Q: The target is endoribonuclease YoeB from Ligilactobacillus: MKLNVTFTTNAWNQMTEVIRTDKRMAKQVIKLIDDTVRNPFSGLGKPEPLKMELQGFWSKRVDKKNRMVYRVTSEAIEIIAIKGHYE

The starting binder is this nanobody: QVQLQESGGGLVQAGGSLRLSCVASGRTNAVDNVVWFRQAPGKERKFVAAIIEDRIYYAESVKGRFTISRDNAKNTVHLQMNSLKPEDTAVYYCHSMDLALNKAYWGKGTQVTVSS

A: All structures and binding outcomes here are computed, not measured.

Q: Is the Y57R mutant predicted to be the better binder?

A: No, it is predicted to be worse than the starting design. The binder's Tyr57, in CDR2, rests against the target's Pro40 and Phe41, while arginine has no reliable placement. An aromatic ring suits those two nonpolar rings, and a flexible, charged side chain is probably a poor substitute.

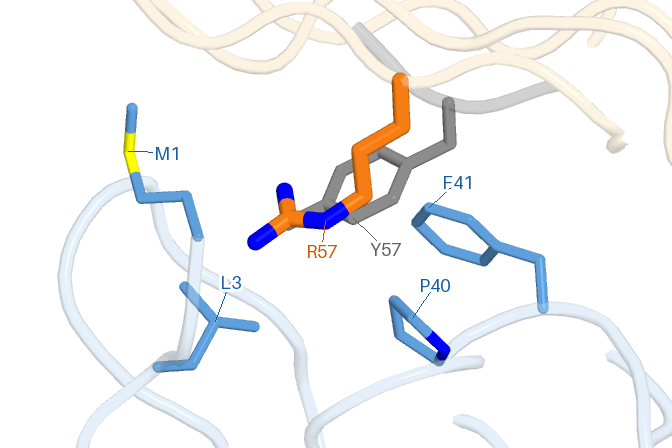
Y57R is shown with the old side chain in gray, the new one in orange, and target Met1, Leu3, Pro40 and Phe41 in blue. Each close-up shows one of several predicted models, with close polar atoms joined by dashes; the text goes by what most predictions agree on, which may be fewer bonds.

Q: With E53D/R55S, does the binder become less sticky toward the target?

A: Yes, it is expected to be less sticky. In CDR2, the binder's Glu53 hydrogen-bonds to target Ser74, and its Arg55 bonds to the backbone of target Met1 and Ser74 while touching Leu3. Neither replacement settles into a clear position. The shorter side chains may fall short of those partners, but their effects cannot be separated.

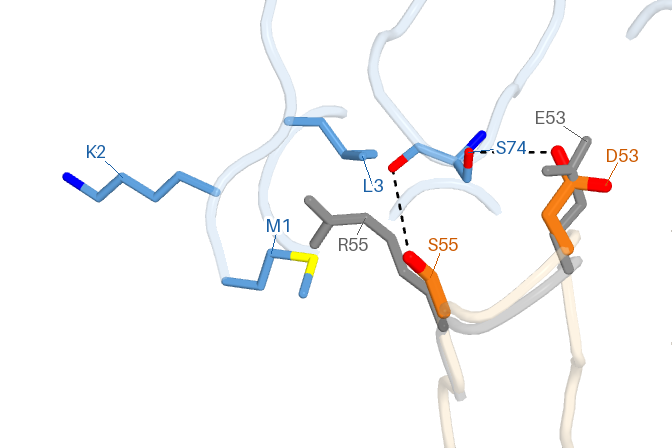
E53D/R55S is shown with target Met1, Lys2, Leu3 and Ser74.

Q: In what direction, if any, does A50S move binding?

A: Downward, by prediction. The binder's Ala50, in CDR2, sits against target Phe41, and serine's contacts are uncertain. Serine adds only a hydroxyl, but burying a polar group beside a phenyl ring may cost more than it returns.

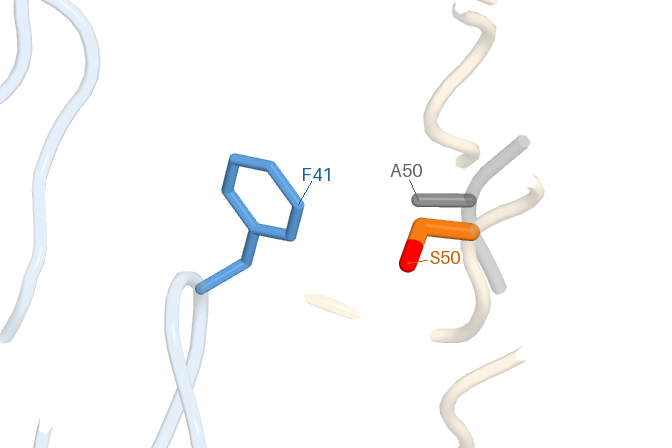
A50S is shown beside target Phe41.

Q: Should I worry about what L99K does to binding?

A: Yes, binding is predicted to worsen. The binder's Leu99, in CDR3, lies against target Arg71 and Thr73, with a backbone hydrogen bond to Arg71. No dependable arrangement emerges for lysine. Bringing its positive charge near that arginine is a plausible cause.

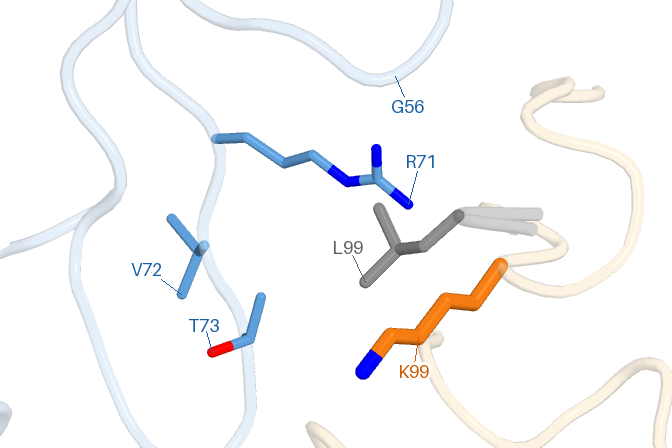
L99K is shown with target Gly56, Arg71, Val72 and Thr73.

Q: How does R55E change binding?

A: It erodes predicted binding. The binder's Arg55 hydrogen-bonds to the target backbone at Met1 and Ser74, whereas glutamate's position is unresolved. A carboxylate cannot donate hydrogen bonds to backbone carbonyls, which may be what this spot calls for.

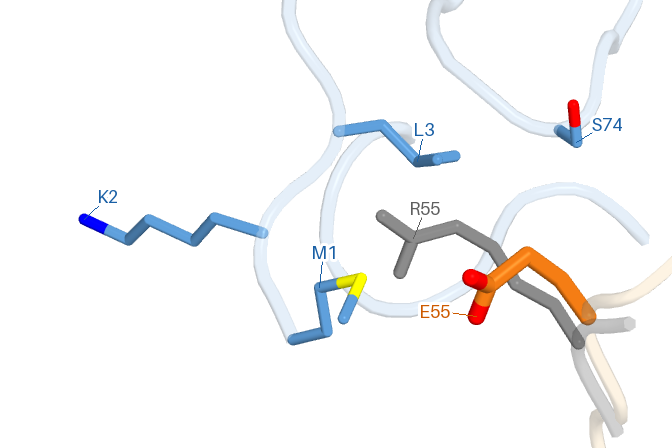
R55E is shown with target Met1, Lys2, Leu3 and Ser74.

Q: Does R55I improve binding, or is it a liability?

A: It is a predicted liability. Isoleucine could in principle take over arginine's contact with target Leu3, but it cannot be placed with confidence. Its side chain makes no hydrogen bonds, so the result suggests that nonpolar contact alone is not enough here.

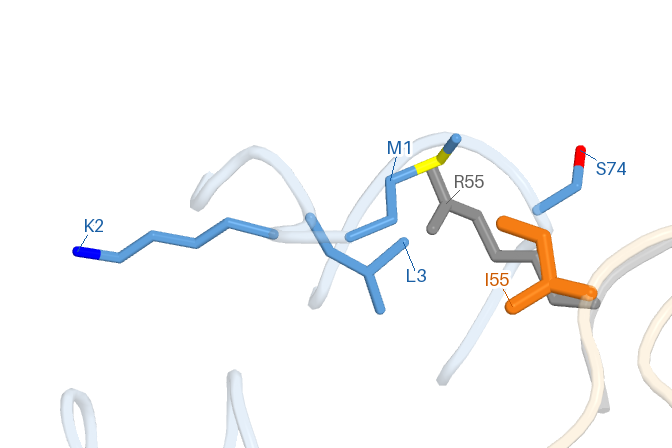
R55I is shown with target Met1, Lys2, Leu3 and Ser74.

Q: Is Y57R/N102Y predicted to bind better than the incumbent?

A: No, it is predicted to bind worse, so the starting design stays. The binder gives up Tyr57's ring against target Pro40 and Phe41, along with its CDR3 residue Asn102, which touches target Phe57 and hydrogen-bonds to Arg71. The new contacts are unclear. Since Y57R is unfavorable alone, this says little about N102Y.

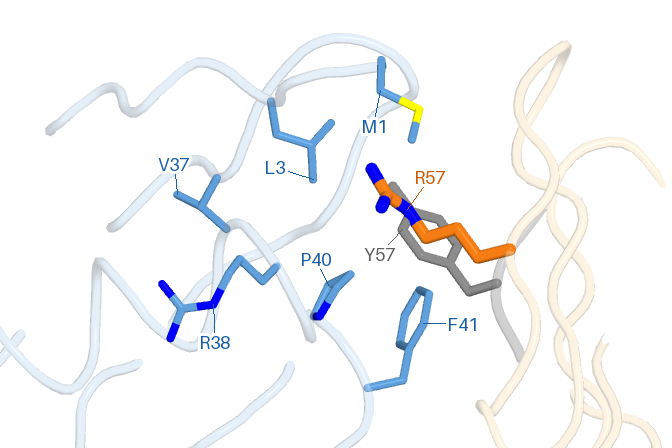
The Y57R mutation of this pair is shown with target residues including Arg38, Pro40 and Phe41.

Q: Does R55Y/Y57P make the binder less sticky?

A: Yes, less sticky as modelled. It removes both the arginine that bonds to target Met1 and Ser74 and the tyrosine that covers target Pro40 and Phe41, and neither newcomer has a trustworthy position. Proline may also distort the CDR2 backbone, though neither mutation can be singled out.

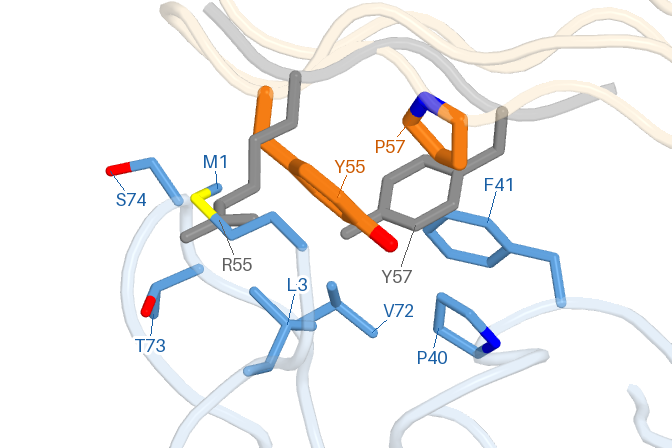
R55Y/Y57P is shown with target residues including Met1, Pro40, Phe41 and Ser74.

Q: Which way, if at all, does L99R shift binding?

A: The predicted shift is downward. Leucine's fit against target Arg71 and Thr73 gives way to no well-defined arrangement. Arginine thus echoes lysine, supporting the inference that a long, positive side chain is unwelcome beside the target's Arg71.

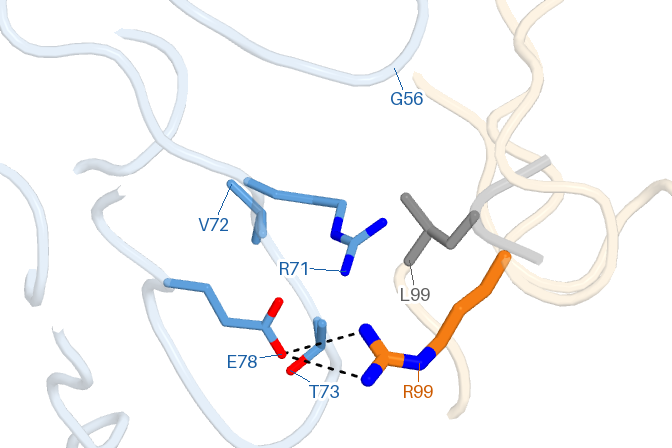
L99R is shown with target Gly56, Arg71, Val72, Thr73 and Glu78.

Q: Should I worry about what V35L does to binding?

A: No, it is expected to enhance binding, and this mutant becomes the incumbent. The binder's Val35, in CDR1, touches target Phe41. Leucine keeps that contact and also reaches target Trp58. Its extra carbon probably fills the space by these aromatic rings more fully, without adding polarity.

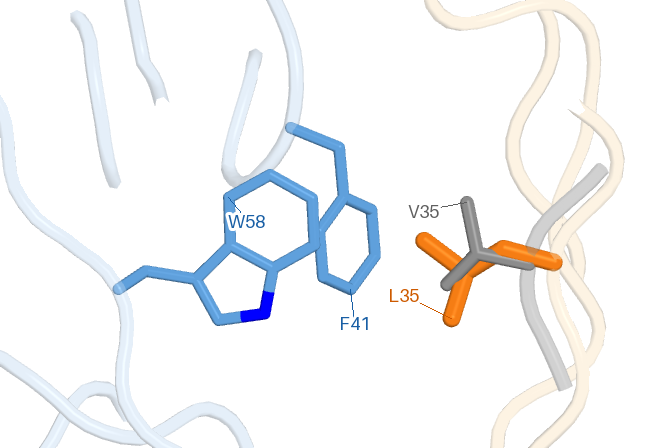
V35L is shown with target Phe41 and Trp58.

Q: Briefly, how does I52L/L99F change binding?

A: It sharply erodes predicted binding. In the incumbent, Ile52 of CDR2 meets target Phe41, and the binder's Leu99 meets target Arg71 and Thr73. Neither replacement can be located reliably. Both remain hydrophobic, so shape or bulk may be the trouble, at either position or both.

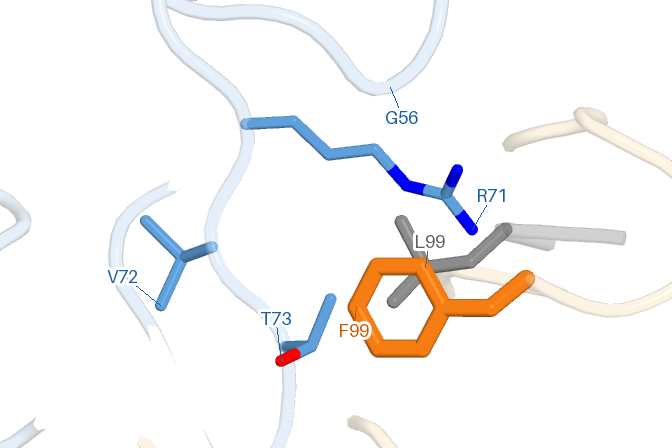
The L99F mutation of this pair is shown with target Gly56, Arg71, Val72 and Thr73.

Q: Is L35E/E53D an improvement or a liability?

A: A large liability, according to the prediction. The binder's Leu35 nestles against target Phe41 and Trp58, and its Glu53 bonds to target Ser74; the mutant's contacts remain undetermined. Burying a carboxylate against aromatic rings is likely costly, but the shorter acid at position 53 may contribute too.

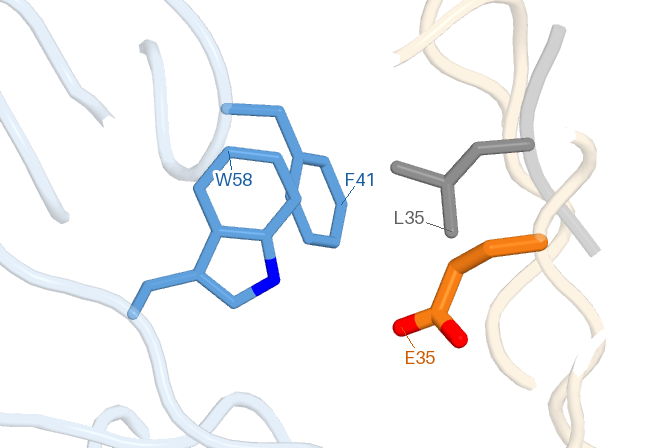
The L35E mutation of this pair is shown with target Phe41 and Trp58.

Q: Is D54T/R55N predicted to be the better binder?

A: Yes, it is predicted to be better, and both mutations join V35L in the incumbent. In CDR2, the binder's Asp54 only grazes target Ser74, and Thr54 makes no lasting contact. Its Asn55 keeps arginine's bond to the target's Ser74 backbone and rests against Met1, but lacks the Met1 hydrogen bond and Leu3 contact. Binder Glu53 also loses its bond to target Ser74, and binder Trp106 its contact with target Pro49.

These contacts do not readily explain the gain, and neither mutation is isolated. They do suggest that position 55 can manage with a neutral hydrogen-bond donor.

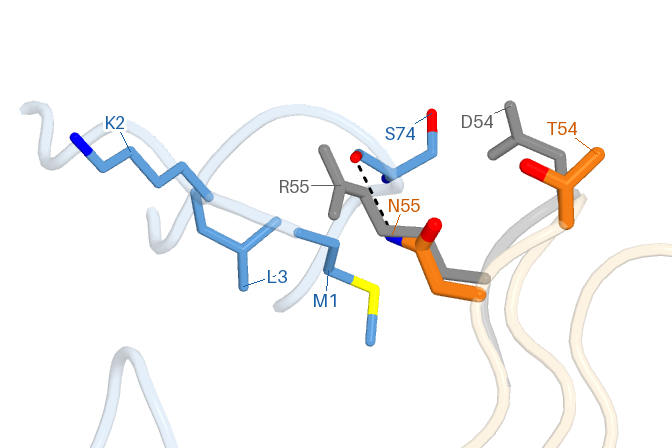
D54T/R55N is shown with target Met1, Lys2, Leu3 and Ser74.

Q: With N102Y alone added to the incumbent, does the binder become less sticky?

A: Yes, it is computed to be less sticky, and the incumbent stands. The binder's Tyr102 touches target Phe57, as asparagine does, but lacks the hydrogen bond to target Arg71. The larger ring apparently fails to make up for that bond in this setting.

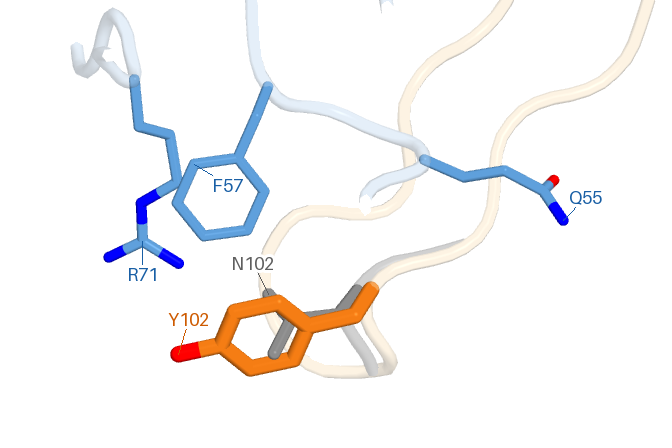
N102Y is shown with target Gln55, Phe57 and Arg71.

Q: In what direction, if any, does M97E/N102Y move binding?

A: Upward, by prediction, and both mutations are carried forward. In CDR3, the binder's Met97 lies against target Gly56. Glutamate keeps that contact and adds a hydrogen bond to target Trp58, presumably through the indole NH. Binder Tyr102 again touches target Phe57 without bonding to Arg71. Because N102Y alone is unfavorable in the same incumbent, the gain points to M97E, at least alongside that tyrosine.

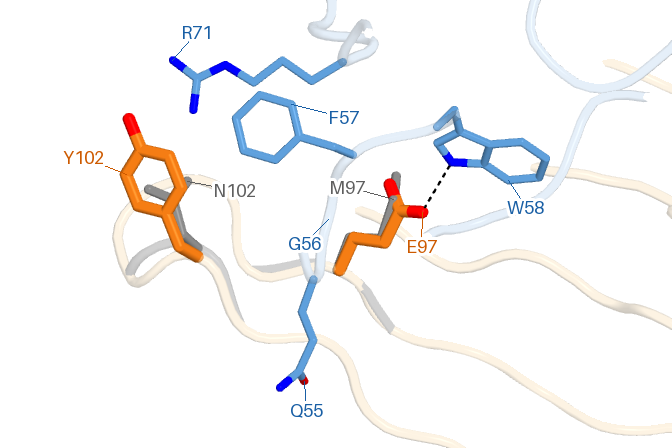
M97E/N102Y is shown with target Gln55, Gly56, Phe57, Trp58 and Arg71.

Q: Should I worry about what N29I does to binding?

A: No, binding is predicted to improve, making this the incumbent. Neither asparagine nor isoleucine at this CDR1 position stays in touch with the target. Elsewhere, binder Asn33 gains a hydrogen bond to the backbone of target Val72, and binder Ile52 gains contact with target Val72 and Ser74. The effect seems indirect, perhaps through a shift in how the loops sit.

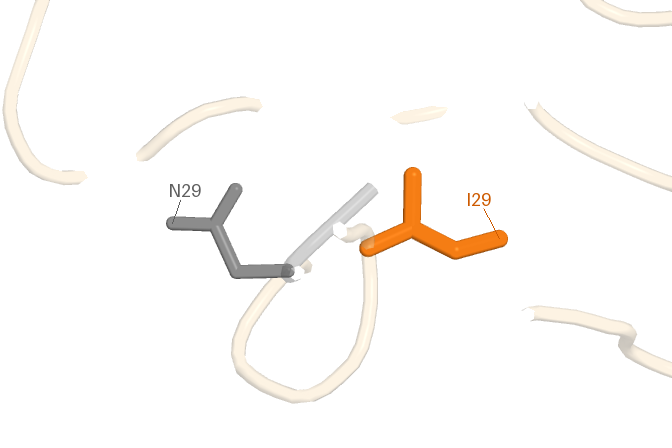
N29I is shown with no target residue near enough to be drawn.

Q: In short, how does L35V change binding?

A: It greatly erodes predicted binding, so leucine stays. Valine here still touches target Phe41 and Trp58, so the local partners do not explain the drop. However, the contacts just gained by binder Asn33 and Ile52 disappear, while binder Tyr57 picks up target Met1. The smaller side chain may let the binder settle differently.

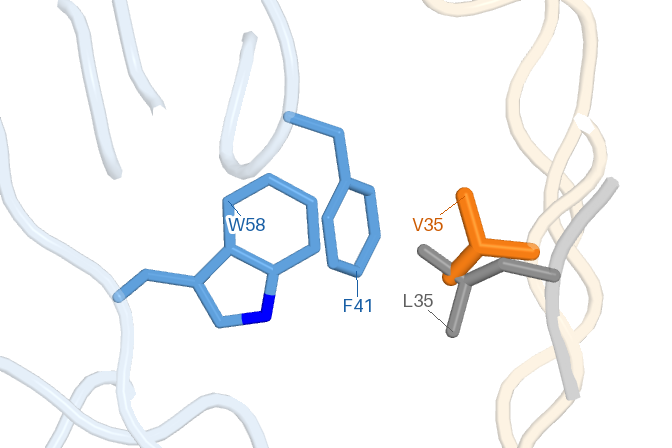
L35V is shown with target Phe41 and Trp58.

Q: Does I52T improve binding, or is it a liability?

A: It improves predicted binding and is kept. The binder's Ile52 touches target Phe41, Val72, Thr73 and Ser74, whereas threonine touches only Phe41. Meanwhile, binder Thr54 gains contact with target Met1 and a bond to the Ser74 backbone, and binder Phe47 reaches target Ser42. Binder Glu53 loses its contact with target Ser74, and binder Asn55 its bond there. A smaller residue at 52 may let CDR2 rearrange favorably.

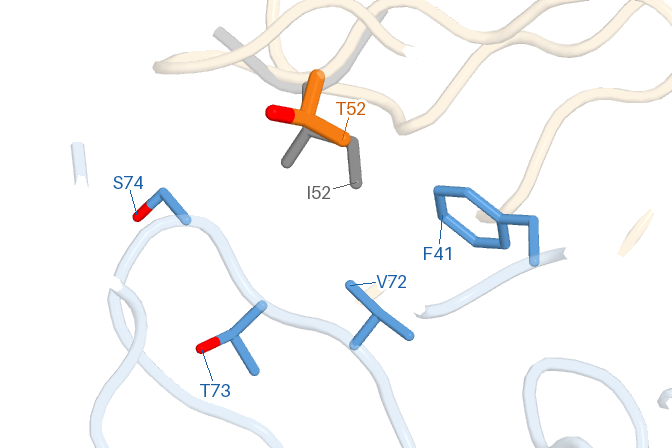
I52T is shown with target Phe41, Val72, Thr73 and Ser74.

Q: Which design comes out best overall?

A: The one carrying N29I/V35L/I52T/D54T/R55N/M97E/N102Y. It is predicted to bind far better than the start, with a confidently modelled interface.

Its sequence is: QVQLQESGGGLVQAGGSLRLSCVASGRTIAVDNVLWFRQAPGKERKFVAAITETNIYYAESVKGRFTISRDNAKNTVHLQMNSLKPEDTAVYYCHSEDLALYKAYWGKGTQVTVSS

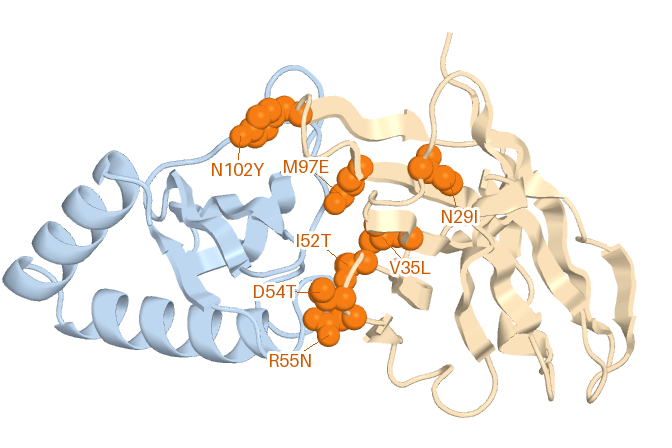
The whole final complex is shown with the target in pale blue, the binder in pale orange, and side chains that differ from the start as orange spheres.

Q: What does this target want from a binder?

A: The predictions favor a largely nonpolar cover for the target's Phe41 and Trp58. On the binder, that means leucine at 35, a small alanine at 50 and an aromatic tyrosine at 57, with threonine preferred to isoleucine at 52. The binder's framework residues Phe37, Phe47 and Trp106 extend this surface, though no mutant probes them.

Around it, they favor hydrogen bonds: binder Glu97 to target Trp58, and binder Asn33, Thr54 and Asn55 to the target backbone at Val72, Ser74 and Met1, respectively. Binder Leu99 suits the site beside target Arg71, and binder Ile29 appears to help indirectly. Binder Tyr102 ends up against target Phe57 and Arg71, with no evidence of a benefit of its own.

They disfavor positive charge at binder positions 57 and 99, serine at 50, valine at 35, and side chains at 55 that cannot donate a hydrogen bond. Glutamate at 35, proline at 57 and phenylalanine at 99 also look risky, though each appears only alongside another mutation.